How an Antibody Meets a Greasy, Charge-Fringed Patch on Phosphoglycerate Mutase

How does a binder hold a surface that is oily in the middle and charged around the rim? That is the chemical problem here. The target is phosphoglycerate mutase from Micromonosporaceae, a member of an enzyme family best known for its role in glycolysis. The binder is an antibody Fv, with a heavy-chain domain (VH) and a light-chain domain (VL). All structures and outcomes below come from computation; nobody has measured them at the bench.

Target sequence: MRHGATAFTAQRRYSGRGDVPLSDTGLAQARATAARVKALAPTVAAIVTSPLVRCMRTAEVIAGTLGGEVPVEVEPDLVECDFGEWEGRTFSEVRAQWPDEMDAWLGSTEEAPPGGESFRAVATRVRRVVATLHKGYPESTLVVVSHVSPLKILLRDALAAGDAFLHRLYLDPAGLSIVDMWADGGVAVRMVNETAHLA
Starting VH and VL: VH: QVQLVESGGGSVQPGRSLRLSCEASGFTFSISIMHWVRQPPGKGLEWVSSIWPDGSLTAYADSVKGRFTISRDNARNSLYLQMNSLRLEDTAFYYCAKNDPSIRGSIFVMDYWGQGTLVTVSS VL: QSVLTQPPSASGTPGQRVTISCSGSSSEIFFNHAYWYQQLPGTAPKLLIYRNNKRPSGVPDRFSGSRSGTSASLAISGLRSEDEADYYCAAYVLSGSVQLVFGTGTKVTVL

The two are predicted to dock like this:
Amino acid sequence: MRHGATAFTAQRRYSGRGDVPLSDTGLAQARATAARVKALAPTVAAIVTSPLVRCMRTAEVIAGTLGGEVPVEVEPDLVECDFGEWEGRTFSEVRAQWPDEMDAWLGSTEEAPPGGESFRAVATRVRRVVATLHKGYPESTLVVVSHVSPLKILLRDALAAGDAFLHRLYLDPAGLSIVDMWADGGVAVRMVNETAHLA
Amino acid sequence: QVQLVESGGGSVQPGRSLRLSCEASGFTFSISIMHWVRQPPGKGLEWVSSIWPDGSLTAYADSVKGRFTISRDNARNSLYLQMNSLRLEDTAFYYCAKNDPSIRGSIFVMDYWGQGTLVTVSS
Amino acid sequence: QSVLTQPPSASGTPGQRVTISCSGSSSEIFFNHAYWYQQLPGTAPKLLIYRNNKRPSGVPDRFSGSRSGTSASLAISGLRSEDEADYYCAAYVLSGSVQLVFGTGTKVTVL
């Protein structure tokens, strides 16, 4: 799931490695999604979270809703993409100031924001996490709390989608997705960006 | 065998700067989260700063934010702490510590600590 | 500022059980992960307990950790003279950016 909304919010600004807390709205969203998680998955083996405070607070809310006995694992490789010079800017502001760099970035996962991280680099670390979790939690349900970029890459790989997927999917704050993974390598996506519980 | 050796401590006046170093060996430095922790003489432990393996993410205690800068050089297996605008309350033993990368799911597992280097800030 | 409070001292005779508490002064303490460190006189700290109740290799099983709500606890059963040390808990603080906070420390004396 994606973390709840922050004070530096709006899905229209690039929010990367800046360690901003949840807003009051984001905390309410996390509670709503936690209740939905409890209804969908009464048994959760672990919650795995990005180290950024907006994800750790979201994970704490979910752990509390599930009874407080579910372990929370902090996973550095689930951190948001480093947007470098684009941090805190809108799409329009970035297009105005870095038009060539933005066109390159939109056209290839190997291109990075100036001073930032490419989506290929994010994909490499997300694949390590997925492989580790798949091996470490056989026949288990996990809740993964992360950010737009790592979650989009996870979903692209689970759907065997092309790179254009990364720029065509929208993930809402506290939105919920479900992926089933089997020991034989089978993968099924059951749900993408559920938000009905947030309204 | 794991070794962490701190250096660069000393006596300075308030407002001055020091740079601490930590030389690492006996483990894969480039995949470890590294930490600085300080201890004023006769007092308790205080976390100072942490840095991720690739240097891309850093964290600081509020008491040092804006004055101290953590950095690392993975080619030299070295961790650094640049301490600017030093204050009397920065007087402490400064330890470097490593995370155990084999213990997944935790970022503050400080499984091995150096012996520390003393920083004294006095007028 | 968030503080992890420990008793300043605890004591026991050899063979006794000693328990050290660690409690948050704020609801912003994230006790899903608690850590314990032992510091022998004149030495650097040593990891004793991680993730509430896990022992690293080489730590005897007479050391145990637990968490209950907004507090953590370290127990030393079968107290030995070599256990005379300072003990620190640590946990995350989630008010603002993520912080690590050490507890105030407990001096254990073996009588």
């Amino acid at each position: 799931m994606r973390h709840g909304a922050t004070a530096f919010t709006a899905q229209r600004r690039y929010s990367g490695r800046g360690d901003v807390p949840l807003s009051d709205t984001g905390l309410a969203q996390a509670r709503a999604t936690a209740a939905r998680v409890k209804a969908l998955a009464p048994t959760v083996a672990a919650i795995v979270t990005s180290p950024l405070v907006r994800c750790m607070r979201t994970a704490e809310v979910i752990a509390g809703t599930l009874g407080g006995e579910v372990p929370v694992e902090v996973e550095p490789d689930l951190v948001e993409c480093d947007f470098g010079e684009w941090e805190g800017r809108t799409f329009s502001e970035v297009r105005a100031q870095w038009p060539d760099e933005m066109d390159a970035w939109l056209g290839s996962t190997e291109e990075a924001p100036p001073g930032g991280e490419s989506f290929r680099a994010v994909a490499t670390r997300v694949r390590r996490v997925v492989a580790t979790l798949h091996k470490g939690y056989p026949e288990s349900t996990l809740v993964v709390v992360s950010h737009v970029s790592p979650l989009k890459i996870l979903l692209r790989d689970a759907l065997a989608a092309g790179d254009a997927f990364l720029h065509r999917l929208y993930l809402d704050p506290a939105g919920l997705s479900i992926v089933d993974m089997w020991a034989d390598g089978g993968v099924a996506v059951r749900m993408v960006n559920e938000t009905a519980h947030l309204a | 065998q794991v070794q962490l050796v701190e250096s660069g401590g000393g006596s300075v006046q308030p407002g001055r700067s020091l740079r601490l170093s930590c030389e690492a060996s006996g483990f894969t430095f480039s995949i470890s989260i590294m930490h600085w922790v300080r201890q004023p003489p006769g007092k308790g432990l205080e976390w100072v700063s942490s840095i991720w393996p690739d240097g891309s993410l850093t964290a600081y205690a509020d008491s040092v934010k804006g004055r101290f800068t953590i950095s690392r050089d993975n080619a030299r297996n070295s961790l650094y702490l640049q301490m600017n605008s030093l204050r009397l309350e920065d007087t402490a033993f400064y330890y470097c510590a490593k995370n155990d990368p084999s213990i997944r799911g935790s970022i503050f597992v400080m499984d091995y600590w150096g012996q520390g280097t003393l920083v004294t800030v006095s007028s | 500022q968030s503080v992890l409070t420990q008793p300043p001292s605890a004591s026991g005779t050899p063979g006794q059980r000693v328990t050290i508490s660690c409690s948050g002064s704020s609801s912003e303490i994230f006790f899903n992960h608690a850590y314990w460190y032992q510091q022998l006189p004149g030495t650097a700290p040593k990891l004793l307990i991680y993730r509430n109740n896990k022992r690293p290799s080489g730590v005897p099983d007479r050391f145990s950790g637990s968490r209950s709500g907004t507090s953590a606890s370290l127990a030393i059963s079968g107290l030995r003279s070599e256990d005379e040390a300072d003990y620190y808990c640590a946990a995350y603080v989630l008010s603002g950016s993520v912080q690590l906070v050490f507890g105030t420390g407990t001096k254990v004396t073996v009588l």

Residues are numbered sequentially along each chain. On the target, P51, V53, M56, V72, V74 and P76 offer nonpolar surface, while R17, D19, R57, E60, E73 and E75 bring charge. Oily side chains can bury against the first group, but a charge placed there needs a partner. The starting design is the first running best, and each candidate is judged against the running best of its moment.

Begin in CDR-H3, the third VH loop. What happens if a branched, oily side chain becomes a larger aromatic one with a hydroxyl, through VH I107Y?

Result: the candidate underperforms in silico by a wide margin, and the running best stays. In the running best, I107 rests against the target's V74 and P76. The model finds no reliable placement for Y107, so there are no new contacts to read. The added size and polarity plausibly suit this nonpolar spot poorly.

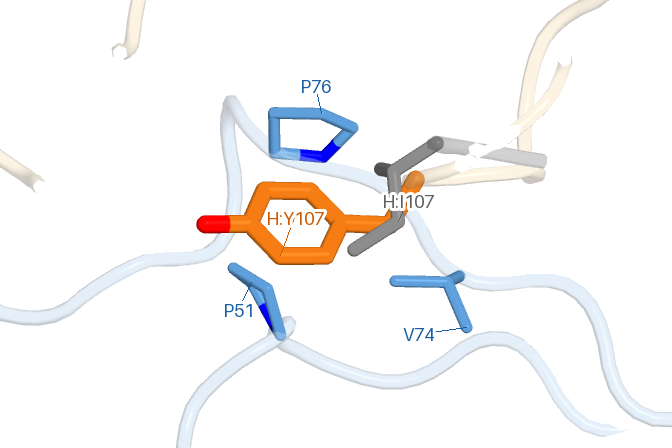
VH I107Y beside the target's P51, V74 and P76, with the old side chain in gray, the new one in orange and the target residues in blue. These views use one predicted model apiece and draw its polar contacts as dashes; the description keeps to bonds found in a majority of the models.

Now take three edits together: VH S56Y/VL E28F/VL S97N. The first is in CDR-H2, the others in CDR-L1 and CDR-L3. Does more aromatic surface help?

Result: this candidate plainly underperforms in silico and is set aside. S56 hydrogen-bonds to the target's R17; Y56 lies against R17 instead. E28 only brushes R57, and F28 touches nothing steadily. S97 grazes D19 and V53, while N97 grazes D19 alone. Elsewhere, VH W52 loses P51, VL F30 loses M56, and VL N32 trades V72 for P71. Losing nonpolar contact may contribute, but the three edits cannot be separated.

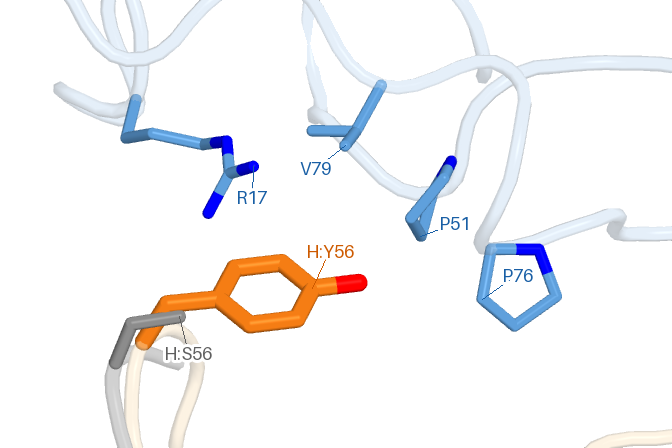
VH S56Y near the target's R17, P51, P76 and V79, with the old binder laid onto the new pose.

What if a charge enters CDR-L1 while CDR-L2 and CDR-L3 also change, as in VL F30R/P56A/V98L?

Result: the candidate falls far short of the running best in silico, which remains in place. Before the edits, F30 covers the target's M56, E60 and V72. V98 sits against V53 and M56, and its backbone hydrogen-bonds to D19. P56 has no steady contact. None of the replacements can be placed reliably. Arginine's charge may fit poorly beside M56 and V72, but the blame stays shared among the three edits.

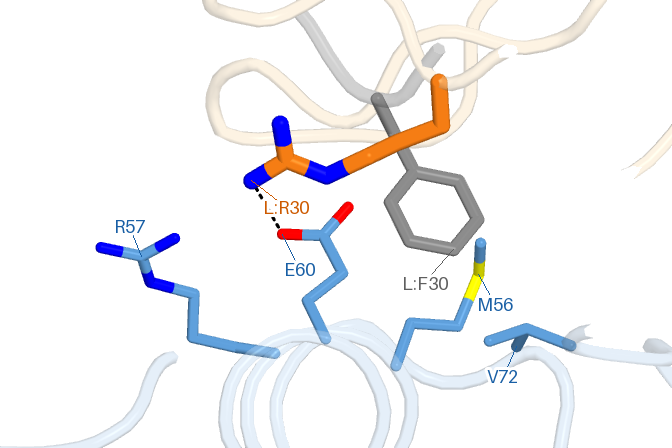
VL F30R near the target's M56, R57, E60 and V72.

Return to CDR-H3 for a single edit, VH S106P. The residue is next to G105, whose backbone hydrogen-bonds with the backbone of the target's V74. Can proline stand in for serine here?

Result: it underperforms in silico by a wide margin, so S106 stays. S106 itself only grazes V74, and P106 has no dependable modelled position. Since the lost side-chain contact is so small, proline's restriction of the backbone is a likelier reason than the loss of serine's side chain.

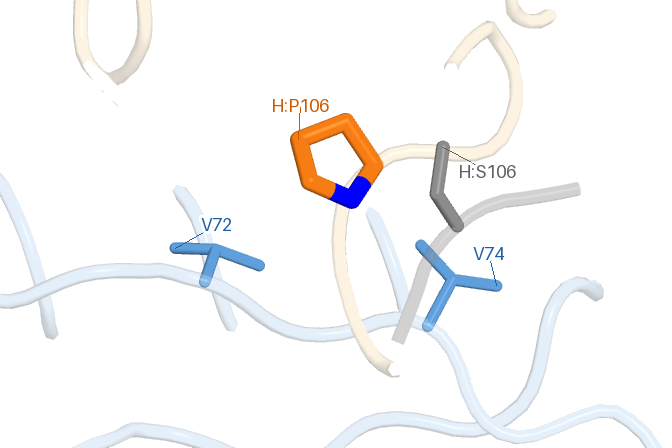
VH S106P near the target's V72 and V74.

VL V98, in CDR-L3, is a small nonpolar residue facing nonpolar surface. Would a much larger one, V98W, cover more of it?

Result: the candidate underperforms badly in silico, and valine is retained. V98 nestles against the target's V53 and M56 and makes a backbone hydrogen bond to D19. The model cannot settle on a position for W98. The simplest inference is that tryptophan is too large for this place.

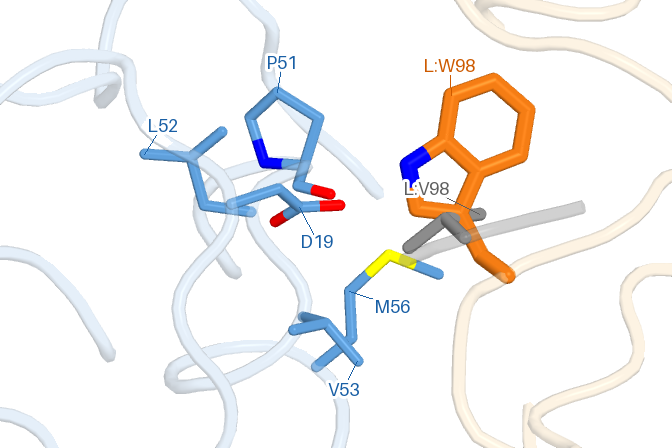
VL V98W near the target's D19, P51, L52, V53 and M56.

Next come a CDR-H3 edit and two CDR-L3 edits: VH G105P/VL Y92N/VL L94Y. How do a stiffer backbone and more polar light-chain contacts fare together?

Result: far worse in silico than the running best, which does not change. G105 starts with its backbone-to-backbone hydrogen bond to the target's V74. Y92 lies on M56 and V74, and L94 covers V53, M56 and R57. No replacement has a trustworthy position. Polar asparagine offers less to nonpolar neighbors than tyrosine does, but the result belongs to all three edits.

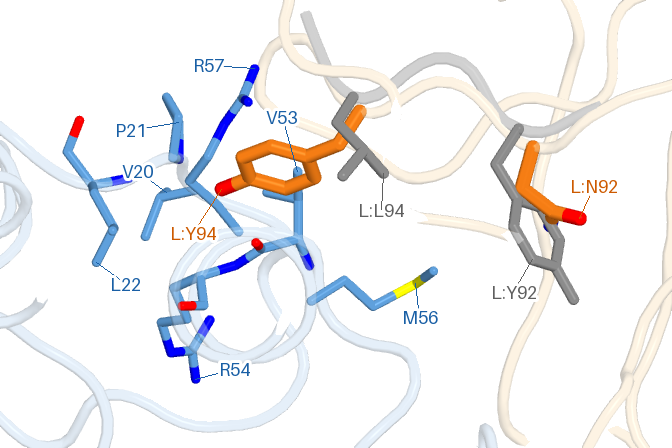
VL L94Y and Y92N near target residues including V53, M56 and R57, with the variant laid onto the earlier design's pose.

Can an aromatic ring replace leucine in CDR-H2 if two light-chain serines change as well? The candidate is VH L57F/VL S27G/VL S97R.

Result: it underperforms in silico by a wide margin and is not kept. Yet F57 still sits against the target's L52, just as L57 does. R97 still grazes D19 and V53, like S97 before it. G27 merely gives up a faint touch on R57. These contacts do not explain so large a drop, and no single edit can be held responsible.

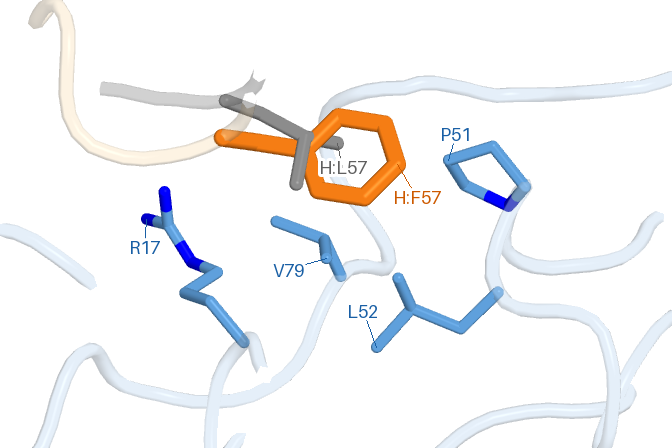
VH L57F near the target's R17, P51, L52 and V79.

At VH 106, what about a longer, flexible, polar side chain? The single edit is S106Q.

Result: this candidate outperforms the running best in silico and replaces it, so Q106 is carried forward. S106 grazes the target's V74; Q106 lightly touches both V72 and V74. Glutamine's greater length may allow that wider reach. The other changes are mixed. The backbone of VH S56 gains a hydrogen bond to R17, but VH L57 loses L52, and VL R51 swaps a salt bridge with E73 for contact with P71.

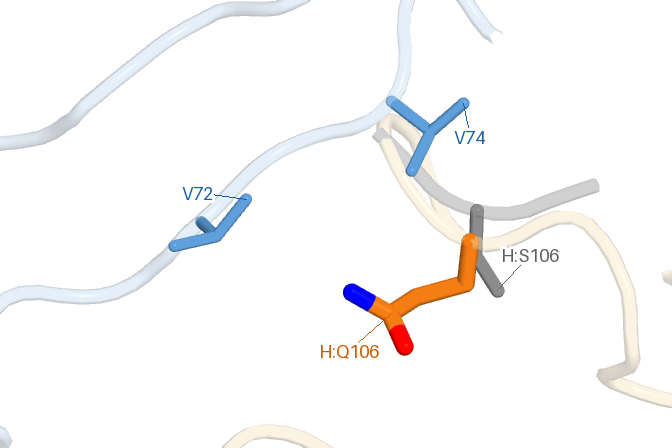
VH S106Q near the target's V72 and V74.

How much does VL R51, in CDR-L2, contribute to this new running best? The edit R51A removes most of its side chain.

Result: the candidate performs about the same in silico. It does not displace the running best, so R51 stays. R51 rests on the target's P71, while A51 has no steady contact. VH L57 regains L52, but the backbone hydrogen bonds from VH S56 to R17 and from VL V98 to D19 disappear. The arginine's long side chain seems to add little here.

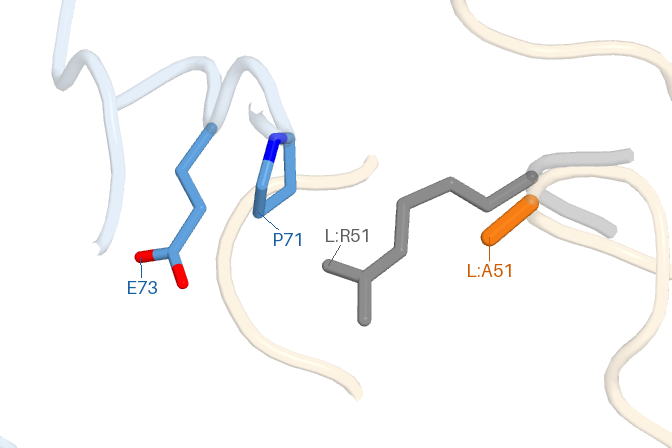
VL R51A near the target's P71 and E73.

Now reshape CDR-H2 and CDR-L3 together, with VH L57I/VL G96S/VL S97G. What do a branched side chain and a swapped glycine and serine do?

Result: the candidate outperforms in silico and becomes the running best, carrying all three edits forward with Q106. L57 lies on the target's P51, whereas I57 lies on V79. G96 brushes D19, P21 and V53; S96 keeps only D19 and V53. S97 sits on D19, while G97 grazes D19 and V53. VL N32 gains contact with E60, but the backbone hydrogen bond from VH S56 to R17 is lost. Isoleucine keeps position 57 nonpolar, yet the gain cannot be assigned to it alone.

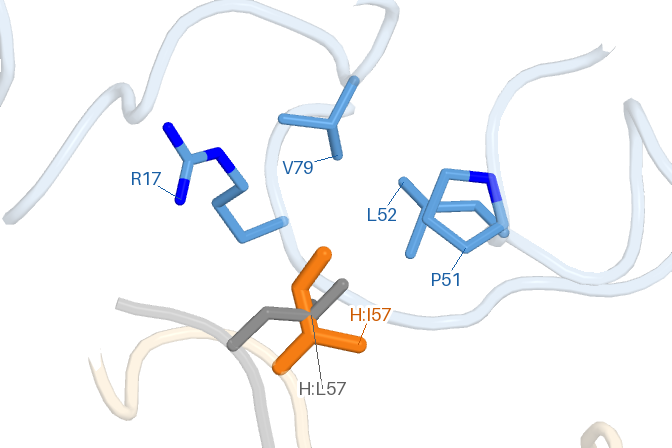
VH L57I near the target's R17, P51, L52 and V79.

Are large and polar contacts replaceable by smaller ones? Try VH W52S in CDR-H2 with VL F31N/N32T in CDR-L1.

Result: it underperforms in silico by a wide margin, leaving the running best intact. W52 covers the target's P51 and P76, and N32 both hydrogen-bonds to and rests on E60. F31 has no steady contact. The replacements lack reliable positions. Serine cannot supply tryptophan's broad nonpolar surface, which may matter, though the edits are not tested apart.

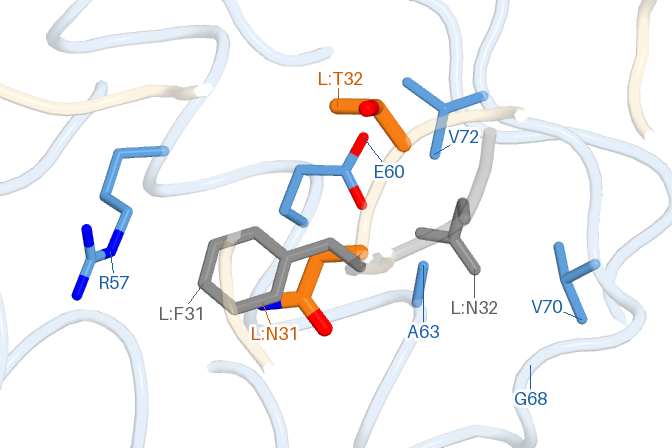
VL F31N and N32T near target residues including R57, E60 and V72, with the variant laid onto the earlier design's pose.

VL G97 has almost no side chain. Does the long, oily one of G97M find something to hold?

Result: the candidate plainly underperforms in silico, and glycine stays. G97 grazes the target's D19 and V53, but M97 has no steady contact. VL F30 gains M56 and V72, and VL Y92 gains V74. Against that, VL N32 loses E60 and VL L94 loses V53. A bulky nonpolar residue may simply be a poor match beside charged D19.

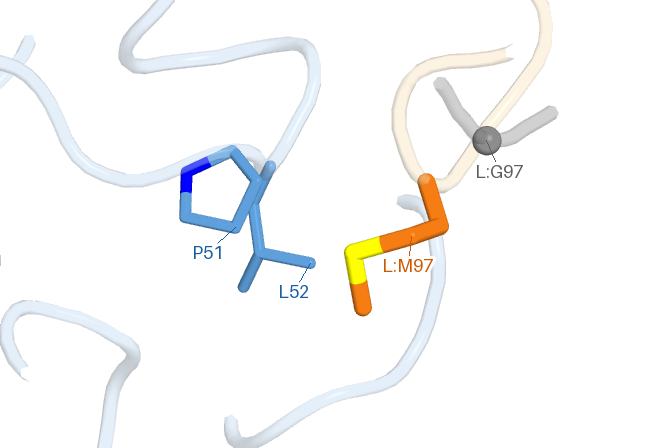
VL G97M near the target's P51 and L52, with the old binder laid onto the new pose.

The target's E60 is acidic, so could arginines in CDR-L1 exploit it? The candidate is VL F30R/F31R/L94I.

Result: it lands far below the running best in silico and is rejected. R31 does form a salt bridge with E60 and touches A63 and E69. R30, like F30 before it, has no steady contact. L94 covers V53, M56, R57 and E60, whereas I94 meets M56 and V72. The whole pose shifts: VH D54 pairs with R17 and VH R104 with D77, while VH S56 loses R17 and VL N32 loses E60. New charge pairs evidently do not ensure a better prediction.

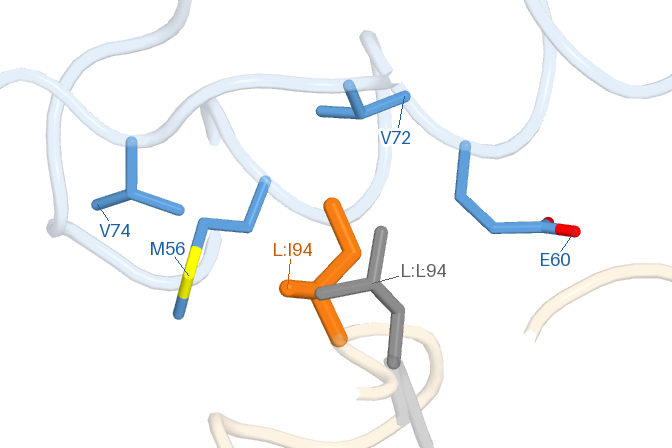
VL L94I near the target's M56, E60, V72 and V74, with the old binder laid onto the new pose.

What does one of those arginines do alone? The single edit is VL F31R.

Result: it underperforms in silico by a wide margin, so F31 remains. F31 makes no steady target contact, and R31 cannot be placed dependably. The contacts therefore do not explain the drop. They do show that this one edit is enough for a large predicted loss, without clearing its former companions.

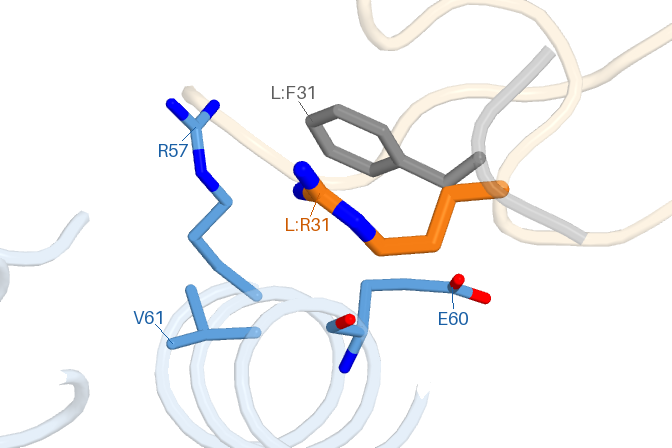
VL F31R near the target's R57, E60 and V61, with the variant laid onto the earlier design's pose.

The overall best is the last running best: the starting design with VH L57I/VH S106Q/VL G96S/VL S97G. It outperforms the starting design in silico.

Final VH and VL: VH: QVQLVESGGGSVQPGRSLRLSCEASGFTFSISIMHWVRQPPGKGLEWVSSIWPDGSITAYADSVKGRFTISRDNARNSLYLQMNSLRLEDTAFYYCAKNDPSIRGQIFVMDYWGQGTLVTVSS VL: QSVLTQPPSASGTPGQRVTISCSGSSSEIFFNHAYWYQQLPGTAPKLLIYRNNKRPSGVPDRFSGSRSGTSASLAISGLRSEDEADYYCAAYVLSSGVQLVFGTGTKVTVL

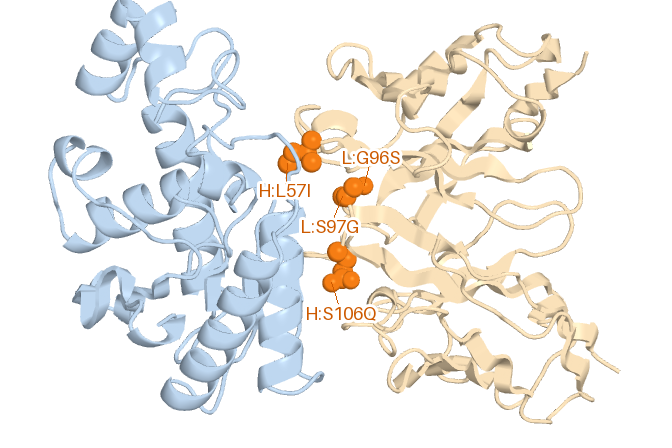
The whole final complex, with the target in pale blue, the binder in pale orange and the side chains that differ from the start shown as orange spheres.

What does this target want from a binder? The predictions favor nonpolar surface over its oily center. In the final model, VH W52 covers P51 and P76, VH I107 meets V74, and VL L94 and V98 share V53 and M56. VL Y92 adds contact with M56 and a hydrogen bond to E60. At VL 98 the modest size of valine is favored: tryptophan alone fares far worse, and leucine does so in company. Isoleucine also holds up better than tyrosine at VH 107.

Around the rim, the model favors matched polar partners: VH R104 with E75, VH S56 with R17, and VL N32 with E60. VL H33 hydrogen-bonds to the backbone of V72. VL R51 looks dispensable, since alanine performs about the same.

In CDR-H3, G105 keeps its backbone bond to V74, and glutamine is favored at 106, where proline is strongly disfavored. At VH 57, isoleucine appears in the better design and phenylalanine in a much worse one, both alongside other edits. At VL 97, glycine is preferred to methionine; the evidence against asparagine and arginine is less direct because they arrive in combinations.

The predictions also advise against arginine at VL 31, even with acidic E60 within reach. Replacing VH W52, VL F30, Y92 or L94 appears risky, but those edits are tested only in groups, so that caution remains provisional.